# An antibody Fv against a bacterial GRAM domain-containing protein

Target, a GRAM domain-containing protein from bacteria: MESNRLKESTATIQNGVARADGKLCVTESHIHFEPYNKEFGLGPYELERKTVSKVEKCWGKGGGILPITSEAIKITLIDGTEYQFILANPEEWISLLGK

Starting antibody Fv: VH: QVQLVQSGAEVKKPGASVKVSCKAFGYNFTNYLIHWVRQAPGQGLEWVGWIVPKVGETRYAQKFQGRVTMTRDTSISTAYMELSRLRSDDTAVYYCARFKLSHNSYYDSWGQGTMVTVSS VL: DIQMTQSPSSVSASVGDRVTIACQASQYIYINLNWYQQRPGKAPQLLIYKASNLKSGVPSRFSGSGSGTDFTLTINSLQPEDFATYYCQQYNLAPYTFGGGTKLEIK

Computed backbone of the complex, before any changes:
């Protein structure tokens, strides 16, 4: 059974030039990203919250290079793996996911 | 060339401790987790735990909590697993394996295994 | 902890047969499941990651399917080198538990 959702919103994952729109959701144990179109190859992702080392604001980028918004977060895992999401209210997400 | 080389076979009596080493070659040791997996003779694979070499953080399967300690020495790219208060059902081959917490999370390199025999 | 129930525990089959191995998780694990092959005396080797993705170099006769709690490994047209033991492992939530294994033997 899936866990109860504590927060969810639309979000766009960014990875260099690659982007996918989807839903970002947080439970007690995981952060889930479900892309609306799985054919982009960016997700779904299921990140164990206990393996998250840092969550901070980052730039949302056009073409993977040009900063176009400050409404984004970067999630860093304990082994240095990173995921970046453009989303509304990044401070709320950082507060919820922060240590 | 990624390679994990483990210490040699050990024979121990019940109640003793064993420390198995796993030396990493061919990659940046602190960028991957090291997992430990054991296999008793004729039996299946059993997850023991992992260590994050960069910071030394560990996670153990509940059945080993209190008896297993995983450490590392980043200066020589080596992980260690110590199992204490050994009993006969700890007899197994102990493997170390490299793991990344990315979207392609799997064991992409294994050590050769270390046989630990616990007998009276 | 998430329990992984693998079936059958052994299967006897002939070269050319189609074999199906099942793995069931006690909790929803999405697609966070890998399949490993282990030949006697060797460390396990990855076959399939994220339920259905073949590792580079793995023959196309291997396939994986499923999501959530029910997963399947299928070997189409069994070859002599496929006689080994197969394990599923979940990586959704630590401890990253294995199935009990399926020993595939020549008939």
């Amino acid at each position: 059974m899936e866990s109860n959702r504590l927060k969810e919103s639309t979000a766009t994952i960014q990875n260099g030039v690659a982007r996918a729109d989807g839903k970002l959701c947080v439970t007690e144990s995981h952060i889930h990203f479900e892309p609306y179109n799985k054919e982009f190859g960016l997700g779904p992702y299921e990140l164990e919250r206990k393996t998250v080392s840092k969550v901070e604001k980052c730039w949302g980028k056009g073409g993977g290079i040009l900063p176009i918004t400050s409404e984004a977060i970067k999630i860093t895992l304990i082994d240095g793996t990173e995921y970046q999401f453009i989303l509304a209210n990044p401070e709320e997400w950082i507060s919820l996911l922060g240590k | 060339q990624v390679q994990l080389v483990q210490s040699g076979a050990e024979v121990k009596k019940p109640g003793a401790s064993v420390k198995v080493s796993c030396k990493a070659f061919g990659y940046n040791f602190t960028n991957y987790l090291i997992h430990w997996v054991r296999q008793a003779p004729g039996q299946g694979l059993e997850w023991v735990g992992w260590i994050v070499p960069k910071v030394g953080e560990t996670r153990y399967a509940q059945k080993f909590q209190g008896r297993v300690t995983m450490t590392r020495d980043t200066s020589i790219s080596t992980a260690y697993m110590e199992l204490s208060r050994l009993r006969s059902d700890d007899t197994a081959v102990y493997y170390c394996a490299r793991f990344k917490l990315s979207h392609n999370s799997y064991y992409d390199s294994w050590g050769q295994g270390t046989m630990v025999t616990v007998s009276s | 902890d998430i329990q992984m129930t693998q079936s059958p525990s052994s299967v006897s089959a002939s070269v050319g047969d189609r074999v199906t191995i099942a793995c069931q998780a006690s909790q929803y694990i999405y697609i966070n499941l890998n399949w490993y092959q282990q030949r006697p005396g060797k460390a396990p080797q990855l076959l399939i990651y994220k339920a259905s993705n073949l590792k580079s170099g793995v023959p196309s006769r291997f396939s994986g399917s499923g999501s959530g709690t029910d997963f399947t490994l299928t070997i189409n047209s069994l070859q002599p080198e496929d006689f080994a033991t197969y394990y599923c492992q979940q990586y959704n939530l630590a401890p990253y538990t294995f199935g009990g294994g399926t020993k595939l033997e020549i008939k």

The site has two adjoining parts. The heavy chain gathers around a target loop carrying Ile78 and Asp79, and reaches the helix residues Lys50 and Thr51. The light chain lies against target strands bearing His30, His32, Glu46 and Glu48. Antibody residues are marked heavy or light, and numbering is sequential along each chain.

Structures and effects alike are computed rather than measured, with each effect reflecting how two predicted interfaces compare. Every step makes substitutions in the parent sequence, the best design up to that point.

## The light-chain edge and the target helix

The first step changes light tyrosine 28 to lysine and light leucine 93 to glutamate, and is predicted to diminish binding. In the parent, light Tyr28 rests on target Met1 and Glu2, while light Leu93 lies against target His30 and Glu48. The variant cannot be placed reliably on the target. A carboxylate beside target Glu48 could be repelled, but the loss of the aromatic ring may also matter.

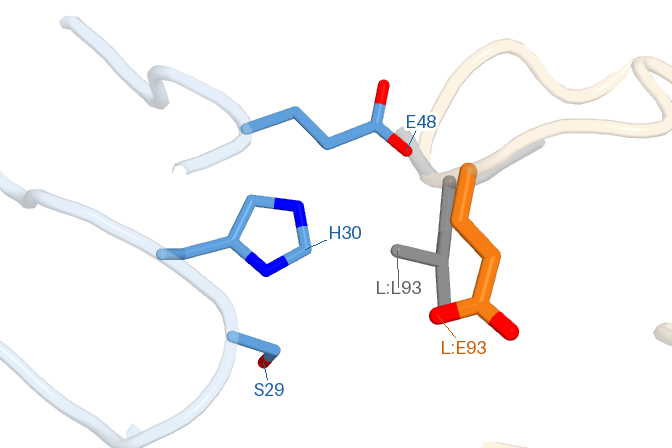
Light leucine 93 (gray) to glutamate (orange), with target Ser29, His30 and Glu48 (blue). In every panel, a dashed line is a polar contact in that particular model; some don't hold up in repeat predictions, and the text doesn't count them.

Changing heavy arginine 59 to tyrosine is predicted to boost binding. The arginine forms a salt bridge with target Glu48 but also lies against the positively charged target Lys50. Tyrosine gives up the bridge and keeps the lysine contact, and heavy Leu33 gains packing against target Ile78. A neutral neighbor for the lysine may be worth more than the salt bridge. This variant becomes the parent sequence.

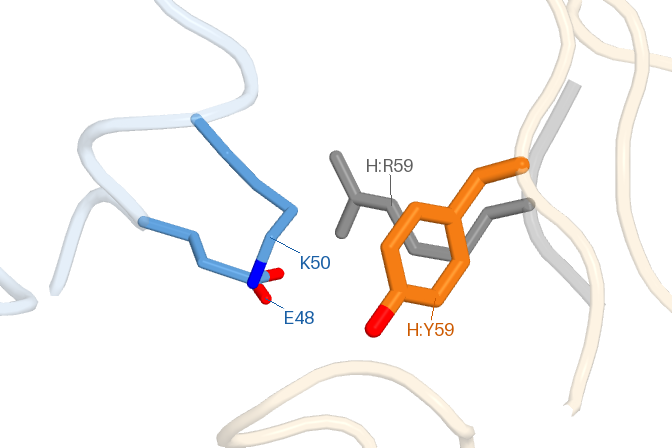
Heavy arginine 59 to tyrosine, beside target Glu48 and Lys50.

With heavy lysine 54 to arginine and heavy tyrosine 59 back to arginine, the Fv is predicted to bind worse. Heavy Lys54 has no steady partner, whereas its replacement lies against target Asp79 and hydrogen bonds to its backbone. However, heavy Arg59 only grazes target Glu48 and Lys50, and heavy Leu33 loses target Ile78. These losses may outweigh the gain, and the parent is retained.

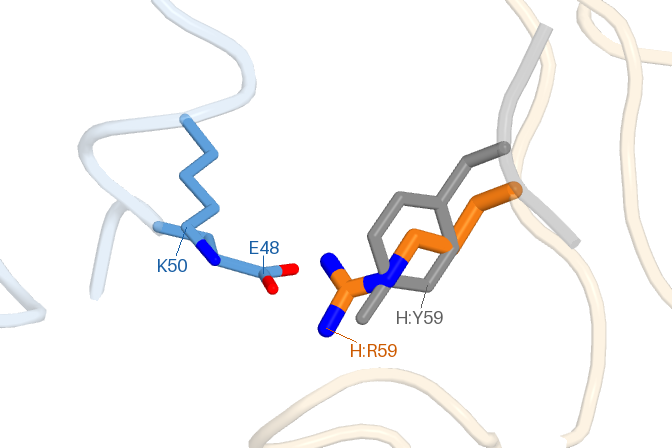
Heavy tyrosine 59 to arginine, beside target Glu48 and Lys50.

## Heavy CDR2, CDR3 and their surroundings

The single substitution of heavy serine 102 to tyrosine is predicted to diminish binding sharply. The serine makes only glancing contact with target Thr81 and Tyr83, and the new ring merely brushes the latter. These contacts do not explain so large an effect, although the CDR3 loop may have little room for bulk here.

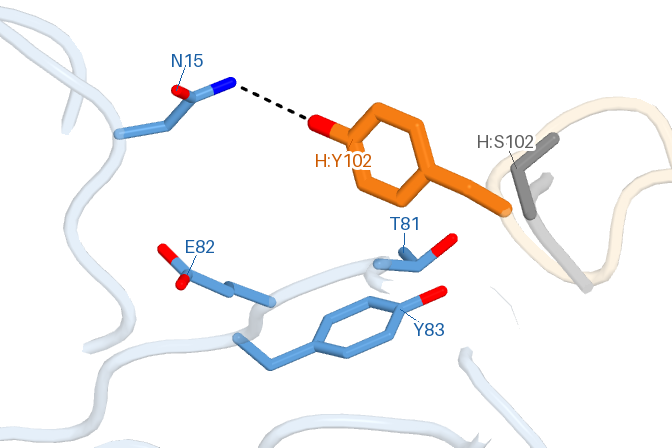
Heavy serine 102 to tyrosine, with target Asn15, Thr81, Glu82 and Tyr83.

The next step combines heavy valine 52 to alanine, heavy lysine 54 to arginine and heavy tyrosine 59 to arginine, and the result is predicted to bind better. Heavy Ala52 still touches target Ile78, now joined by heavy Val55. Heavy Arg54 lies across target Asp79 and Gly80, and heavy Lys100 gains a hydrogen bond to target Thr81. Against this, heavy Arg59 brings like charge near target Lys50, heavy Leu33 loses target Asp79, and heavy Trp50 loses target Thr51.

The same two arginines were unfavorable in this parent without the alanine, so heavy Ala52 makes the difference in this combination. Its smaller side chain may let CDR2 settle more closely around target Ile78. All three substitutions are carried forward.

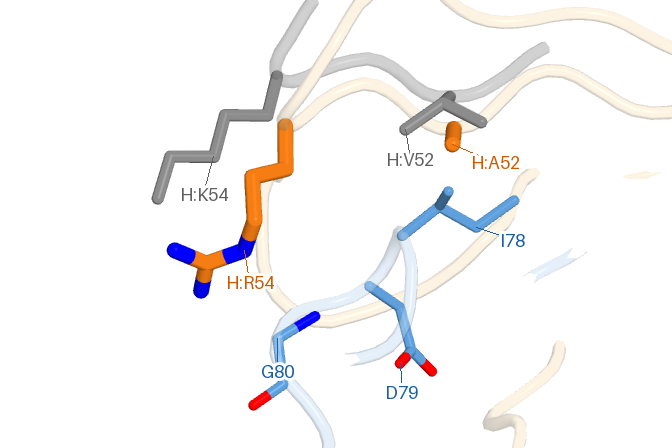
Heavy lysine 54 to arginine and valine 52 to alanine, with target Ile78, Asp79 and Gly80.

Pairing heavy arginine 59 to asparagine with light tyrosine 91 to histidine is predicted to boost binding. Heavy Asn59 scarcely reaches target Lys50, but it removes the neighboring positive charge. Light residue 91 has no steady target contact in either form, while light Lys50 gains a salt bridge to target Glu46. Relief of repulsion would agree with the earlier tyrosine result at heavy 59, though neither substitution is tested alone. Both enter the parent sequence.

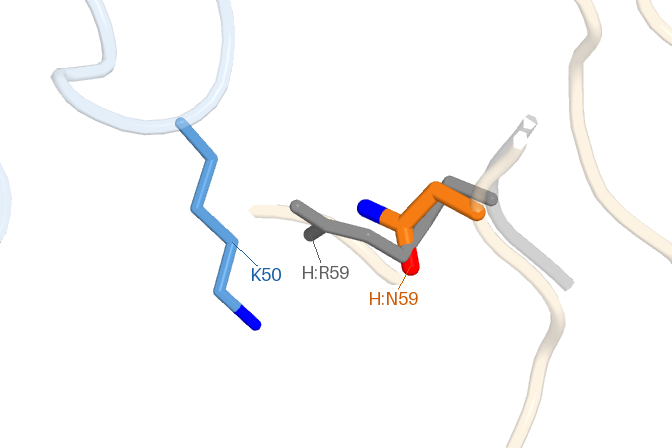
Heavy arginine 59 to asparagine, beside target Lys50.

## Around target Ile78 and Asp79

A variant with heavy arginine 54 to histidine, heavy histidine 103 to tyrosine and light leucine 93 to histidine is predicted to bind far worse. Heavy Arg54 spans target Ile78, Asp79 and Gly80, whereas the shorter histidine only skims the isoleucine. Light His93 likewise keeps little of the packing against target His30 and Glu48, although heavy Tyr103 preserves the contact with target Tyr45. Heavy Leu101 also loses target Ile78, and the light Lys50 salt bridge disappears. Both chains appear to fit more loosely.

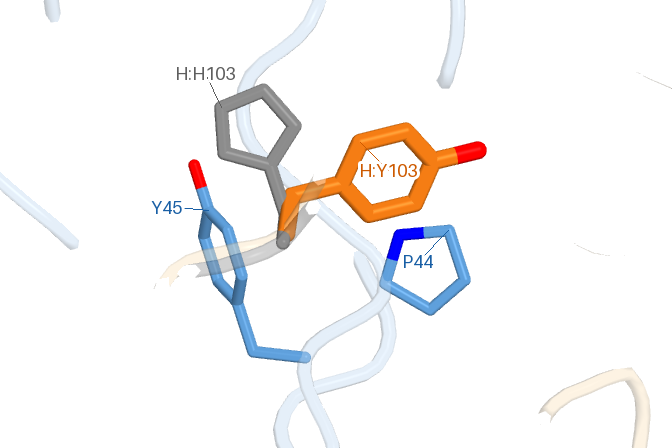
Heavy histidine 103 to tyrosine, with target Pro44 and Tyr45.

Substituting heavy tyrosine 32 to arginine, heavy lysine 100 to leucine and light asparagine 32 to isoleucine is predicted to diminish binding greatly. In the parent, heavy Tyr32 and light Asn32 only brush target Asp79 and Glu46, respectively. Heavy Lys100 does much more: it packs against target Asp79, pairs with its charge and hydrogen bonds to its backbone. A leucine side chain can supply neither polar interaction. That is a plausible cause, but the variant yields no dependable structure to inspect.

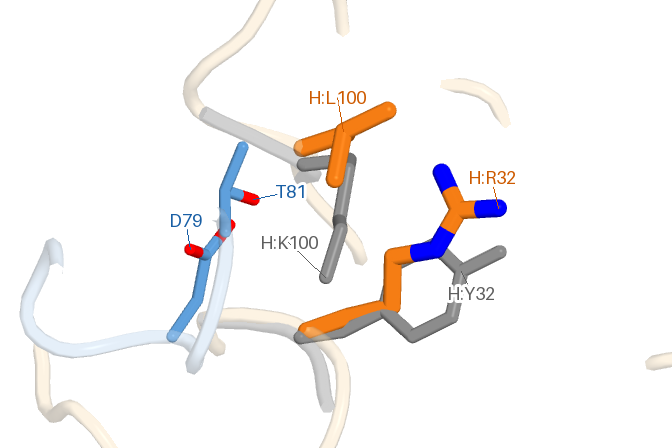
Heavy lysine 100 to leucine and tyrosine 32 to arginine, with target Asp79 and Thr81.

Another step makes heavy tyrosine 32 to lysine, heavy leucine 33 to tryptophan and heavy lysine 100 to histidine, and this Fv is predicted to bind much worse. Its position on the target is uncertain. Tryptophan may crowd the place where heavy Leu33 meets target Ile78, and histidine, shorter and mostly uncharged, is a poor stand-in for lysine at target Asp79. As in the preceding step, a positive charge at heavy 32 does not rescue the combination.

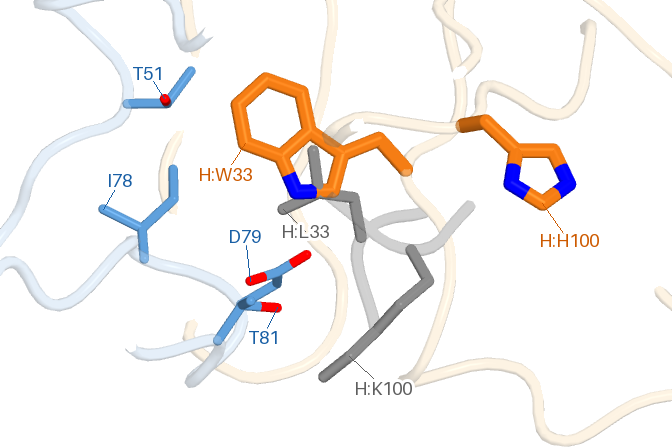
Heavy leucine 33 to tryptophan and lysine 100 to histidine, with target Thr51, Ile78, Asp79 and Thr81.

## The target's acidic strand and loop

Together, heavy alanine 52 to glutamine, heavy arginine 54 to serine and light tyrosine 96 to arginine are predicted to diminish binding severely. No reliable complex emerges, so the explanation rests on the parent. Glutamine may be too large where heavy Ala52 meets target Ile78, and serine too short to cover the target loop. Light Tyr96 both packs against and hydrogen bonds to target Glu48, an arrangement that arginine need not reproduce despite its complementary charge.

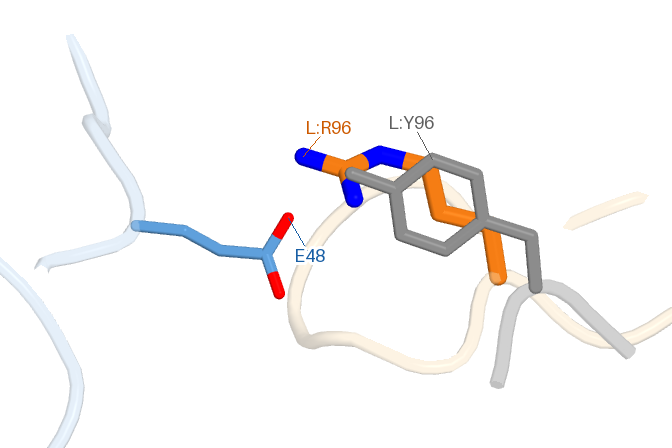
Light tyrosine 96 to arginine near target Glu48, with the variant overlaid on the parent's pose.

When the substitutions are heavy lysine 100 to glutamine, light tyrosine 30 to arginine and light tyrosine 96 to phenylalanine, the design is predicted to bind far worse. Glutamine lacks the charge that pairs with target Asp79, and phenylalanine lacks the hydroxyl that bonds to target Glu48. The ring of light Tyr30, which rests on target His32 and Glu46, is also gone. Any of these losses could contribute, and the variant's own contacts cannot be assigned with confidence.

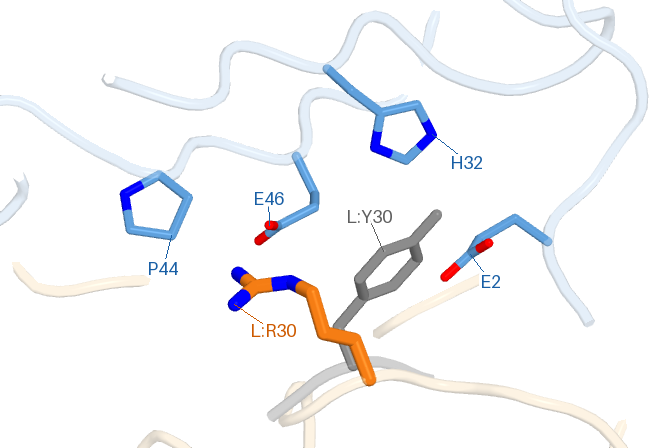
Light tyrosine 30 to arginine, overlaid on the parent's pose, with target Glu2, His32, Pro44 and Glu46.

The combination of heavy threonine 30 to glutamine, heavy lysine 100 to aspartate and light alanine 94 to serine is predicted to diminish binding. Heavy residue 30 stays at the fringe of target Asp79, while heavy Asp100 now confronts that residue with a like charge. Heavy Leu101 loses its backbone hydrogen bond, light Lys50 its salt bridge and light Tyr96 its packing.

There are gains too. Light Ser94 keeps the backbone hydrogen bond to target Glu48 and adds one from its side chain, and heavy Ser102 bonds to target Asp79 and Thr81. These may partly offset the charge reversal.

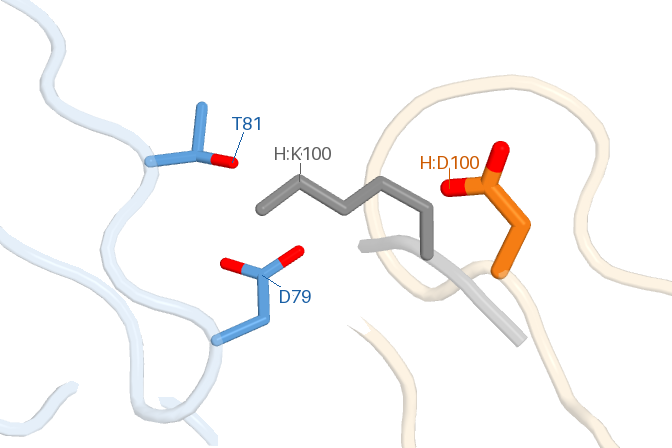
Heavy lysine 100 to aspartate, with target Asp79 and Thr81.

## Packing surfaces on both chains

An Fv carrying heavy leucine 101 to phenylalanine and light leucine 93 to phenylalanine is predicted to bind worse. Heavy Leu101 nestles among target Thr51, Leu77, Ile78 and Asp79, and the ring keeps all but the isoleucine. Light Phe93 adds target Ser29 to its contacts, and heavy Leu33 and Ser102 also gain packing. Yet heavy Lys100 loses its packing and salt bridge with target Asp79, and light Lys50 loses its bridge to target Glu46. The larger rings may buy surface contact at the cost of displacing charge pairs.

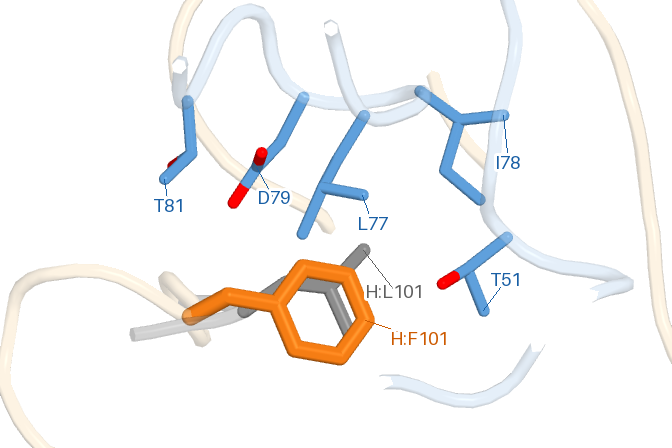
Heavy leucine 101 to phenylalanine, among target Thr51, Leu77, Ile78, Asp79 and Thr81.

Changing heavy arginine 54 to leucine, light tyrosine 30 to asparagine and light tyrosine 96 to proline is predicted to diminish binding greatly. The step removes the arginine that covers the target loop and the rings that meet target His32, Glu46 and Glu48. Proline may also reshape light CDR3. The modelled complex is too uncertain to show what replaces these contacts.

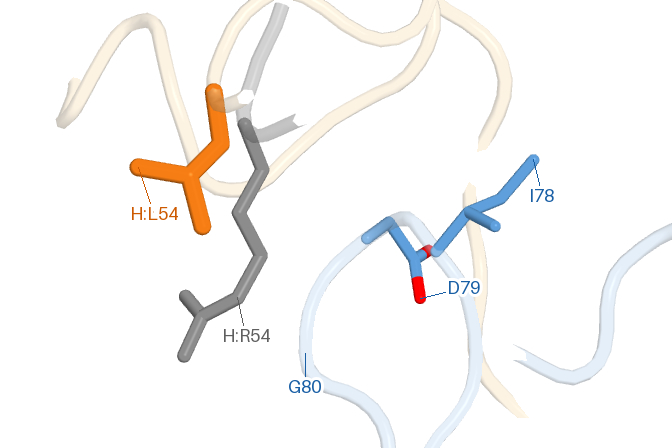
Heavy arginine 54 to leucine, overlaid on the parent's pose, with target Ile78, Asp79 and Gly80.

With heavy leucine 101 to alanine as its only substitution, the next variant is predicted to bind far worse. Alanine retains the backbone hydrogen bond to target Asp79, but packs only against target Thr51. Heavy Lys100 also loses its bond to the target backbone. New contacts from heavy Leu33 to target Asp79 and from light Asn32 to target Glu46 do not compensate. This step isolates the leucine side chain, which probably anchors CDR3 by filling the space between the target's helix and loop.

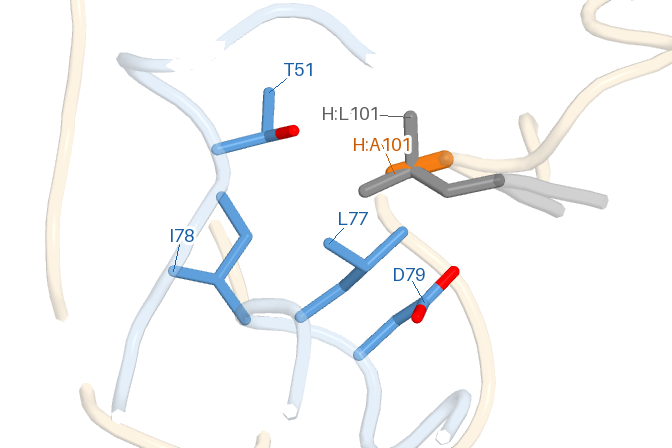
Heavy leucine 101 to alanine, among target Thr51, Leu77, Ile78 and Asp79.

A step joining heavy arginine 54 to tyrosine, heavy leucine 101 to glutamine and light tyrosine 30 to lysine is predicted to diminish binding steeply. Glutamine would put a polar amide beside target Leu77 and Ile78. A rigid ring may follow the target loop less well than arginine, and lysine offers no flat face to target His32. With no trustworthy structure for the variant, these remain inferences.

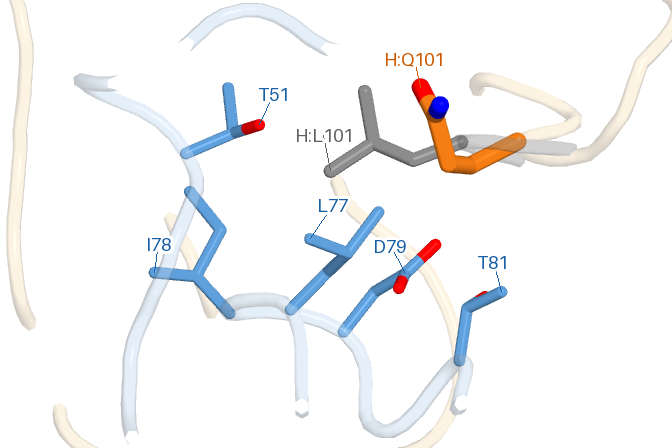
Heavy leucine 101 to glutamine, overlaid on the parent's pose, with target Thr51, Leu77, Ile78, Asp79 and Thr81.

## The whole interface

The best design carries heavy Ala52, Arg54 and Asn59 together with light His91, and is predicted to bind far better than the starting Fv, with a confidently modelled interface.

Its sequence is: VH: QVQLVQSGAEVKKPGASVKVSCKAFGYNFTNYLIHWVRQAPGQGLEWVGWIAPRVGETNYAQKFQGRVTMTRDTSISTAYMELSRLRSDDTAVYYCARFKLSHNSYYDSWGQGTMVTVSS VL: DIQMTQSPSSVSASVGDRVTIACQASQYIYINLNWYQQRPGKAPQLLIYKASNLKSGVPSRFSGSGSGTDFTLTINSLQPEDFATYYCQQHNLAPYTFGGGTKLEIK

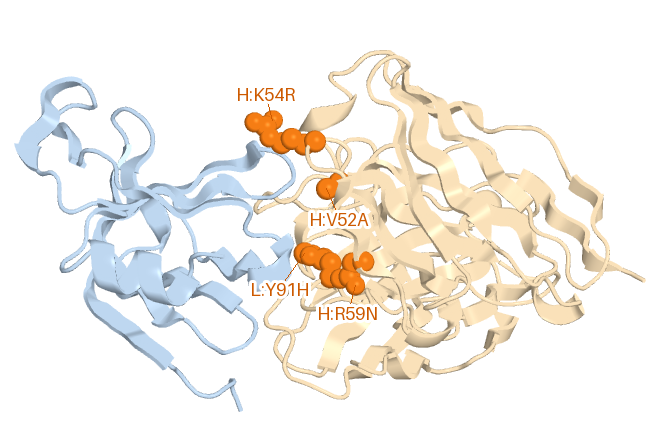
The final complex, with the target pale blue, the Fv pale orange and side chains that differ from the start as orange spheres.

At the target's Ile78 and Asp79 loop, the predictions favor close nonpolar packing beside a well-placed positive charge. Heavy 101 suits a medium-sized aliphatic side chain such as leucine, and heavy 100 a lysine that reaches both the aspartate's carboxylate and its backbone. Heavy Leu33, Trp50 and Val55 surround the isoleucine, with a small residue preferred at heavy 52 when arginine occupies heavy 54. Heavy 59, beside target Lys50, appears best left neutral.

On the target strands, the favored design sets light Tyr30 against His32 and Glu46, light Leu93 against His30 and Glu48, and the hydroxyl of light Tyr96 against Glu48. Light Lys50 adds a salt bridge, and light Asn92 and Ala94 add backbone hydrogen bonds. These preferences are less certain, because every light-chain substitution comes with others.

The predictions argue most directly against shrinking heavy Leu101 to alanine or enlarging heavy Ser102 to tyrosine. They also disfavor every combination that replaces heavy Lys100 or light Tyr30, Leu93 or Tyr96, even those that add packing or a positive charge near the target's acidic residues.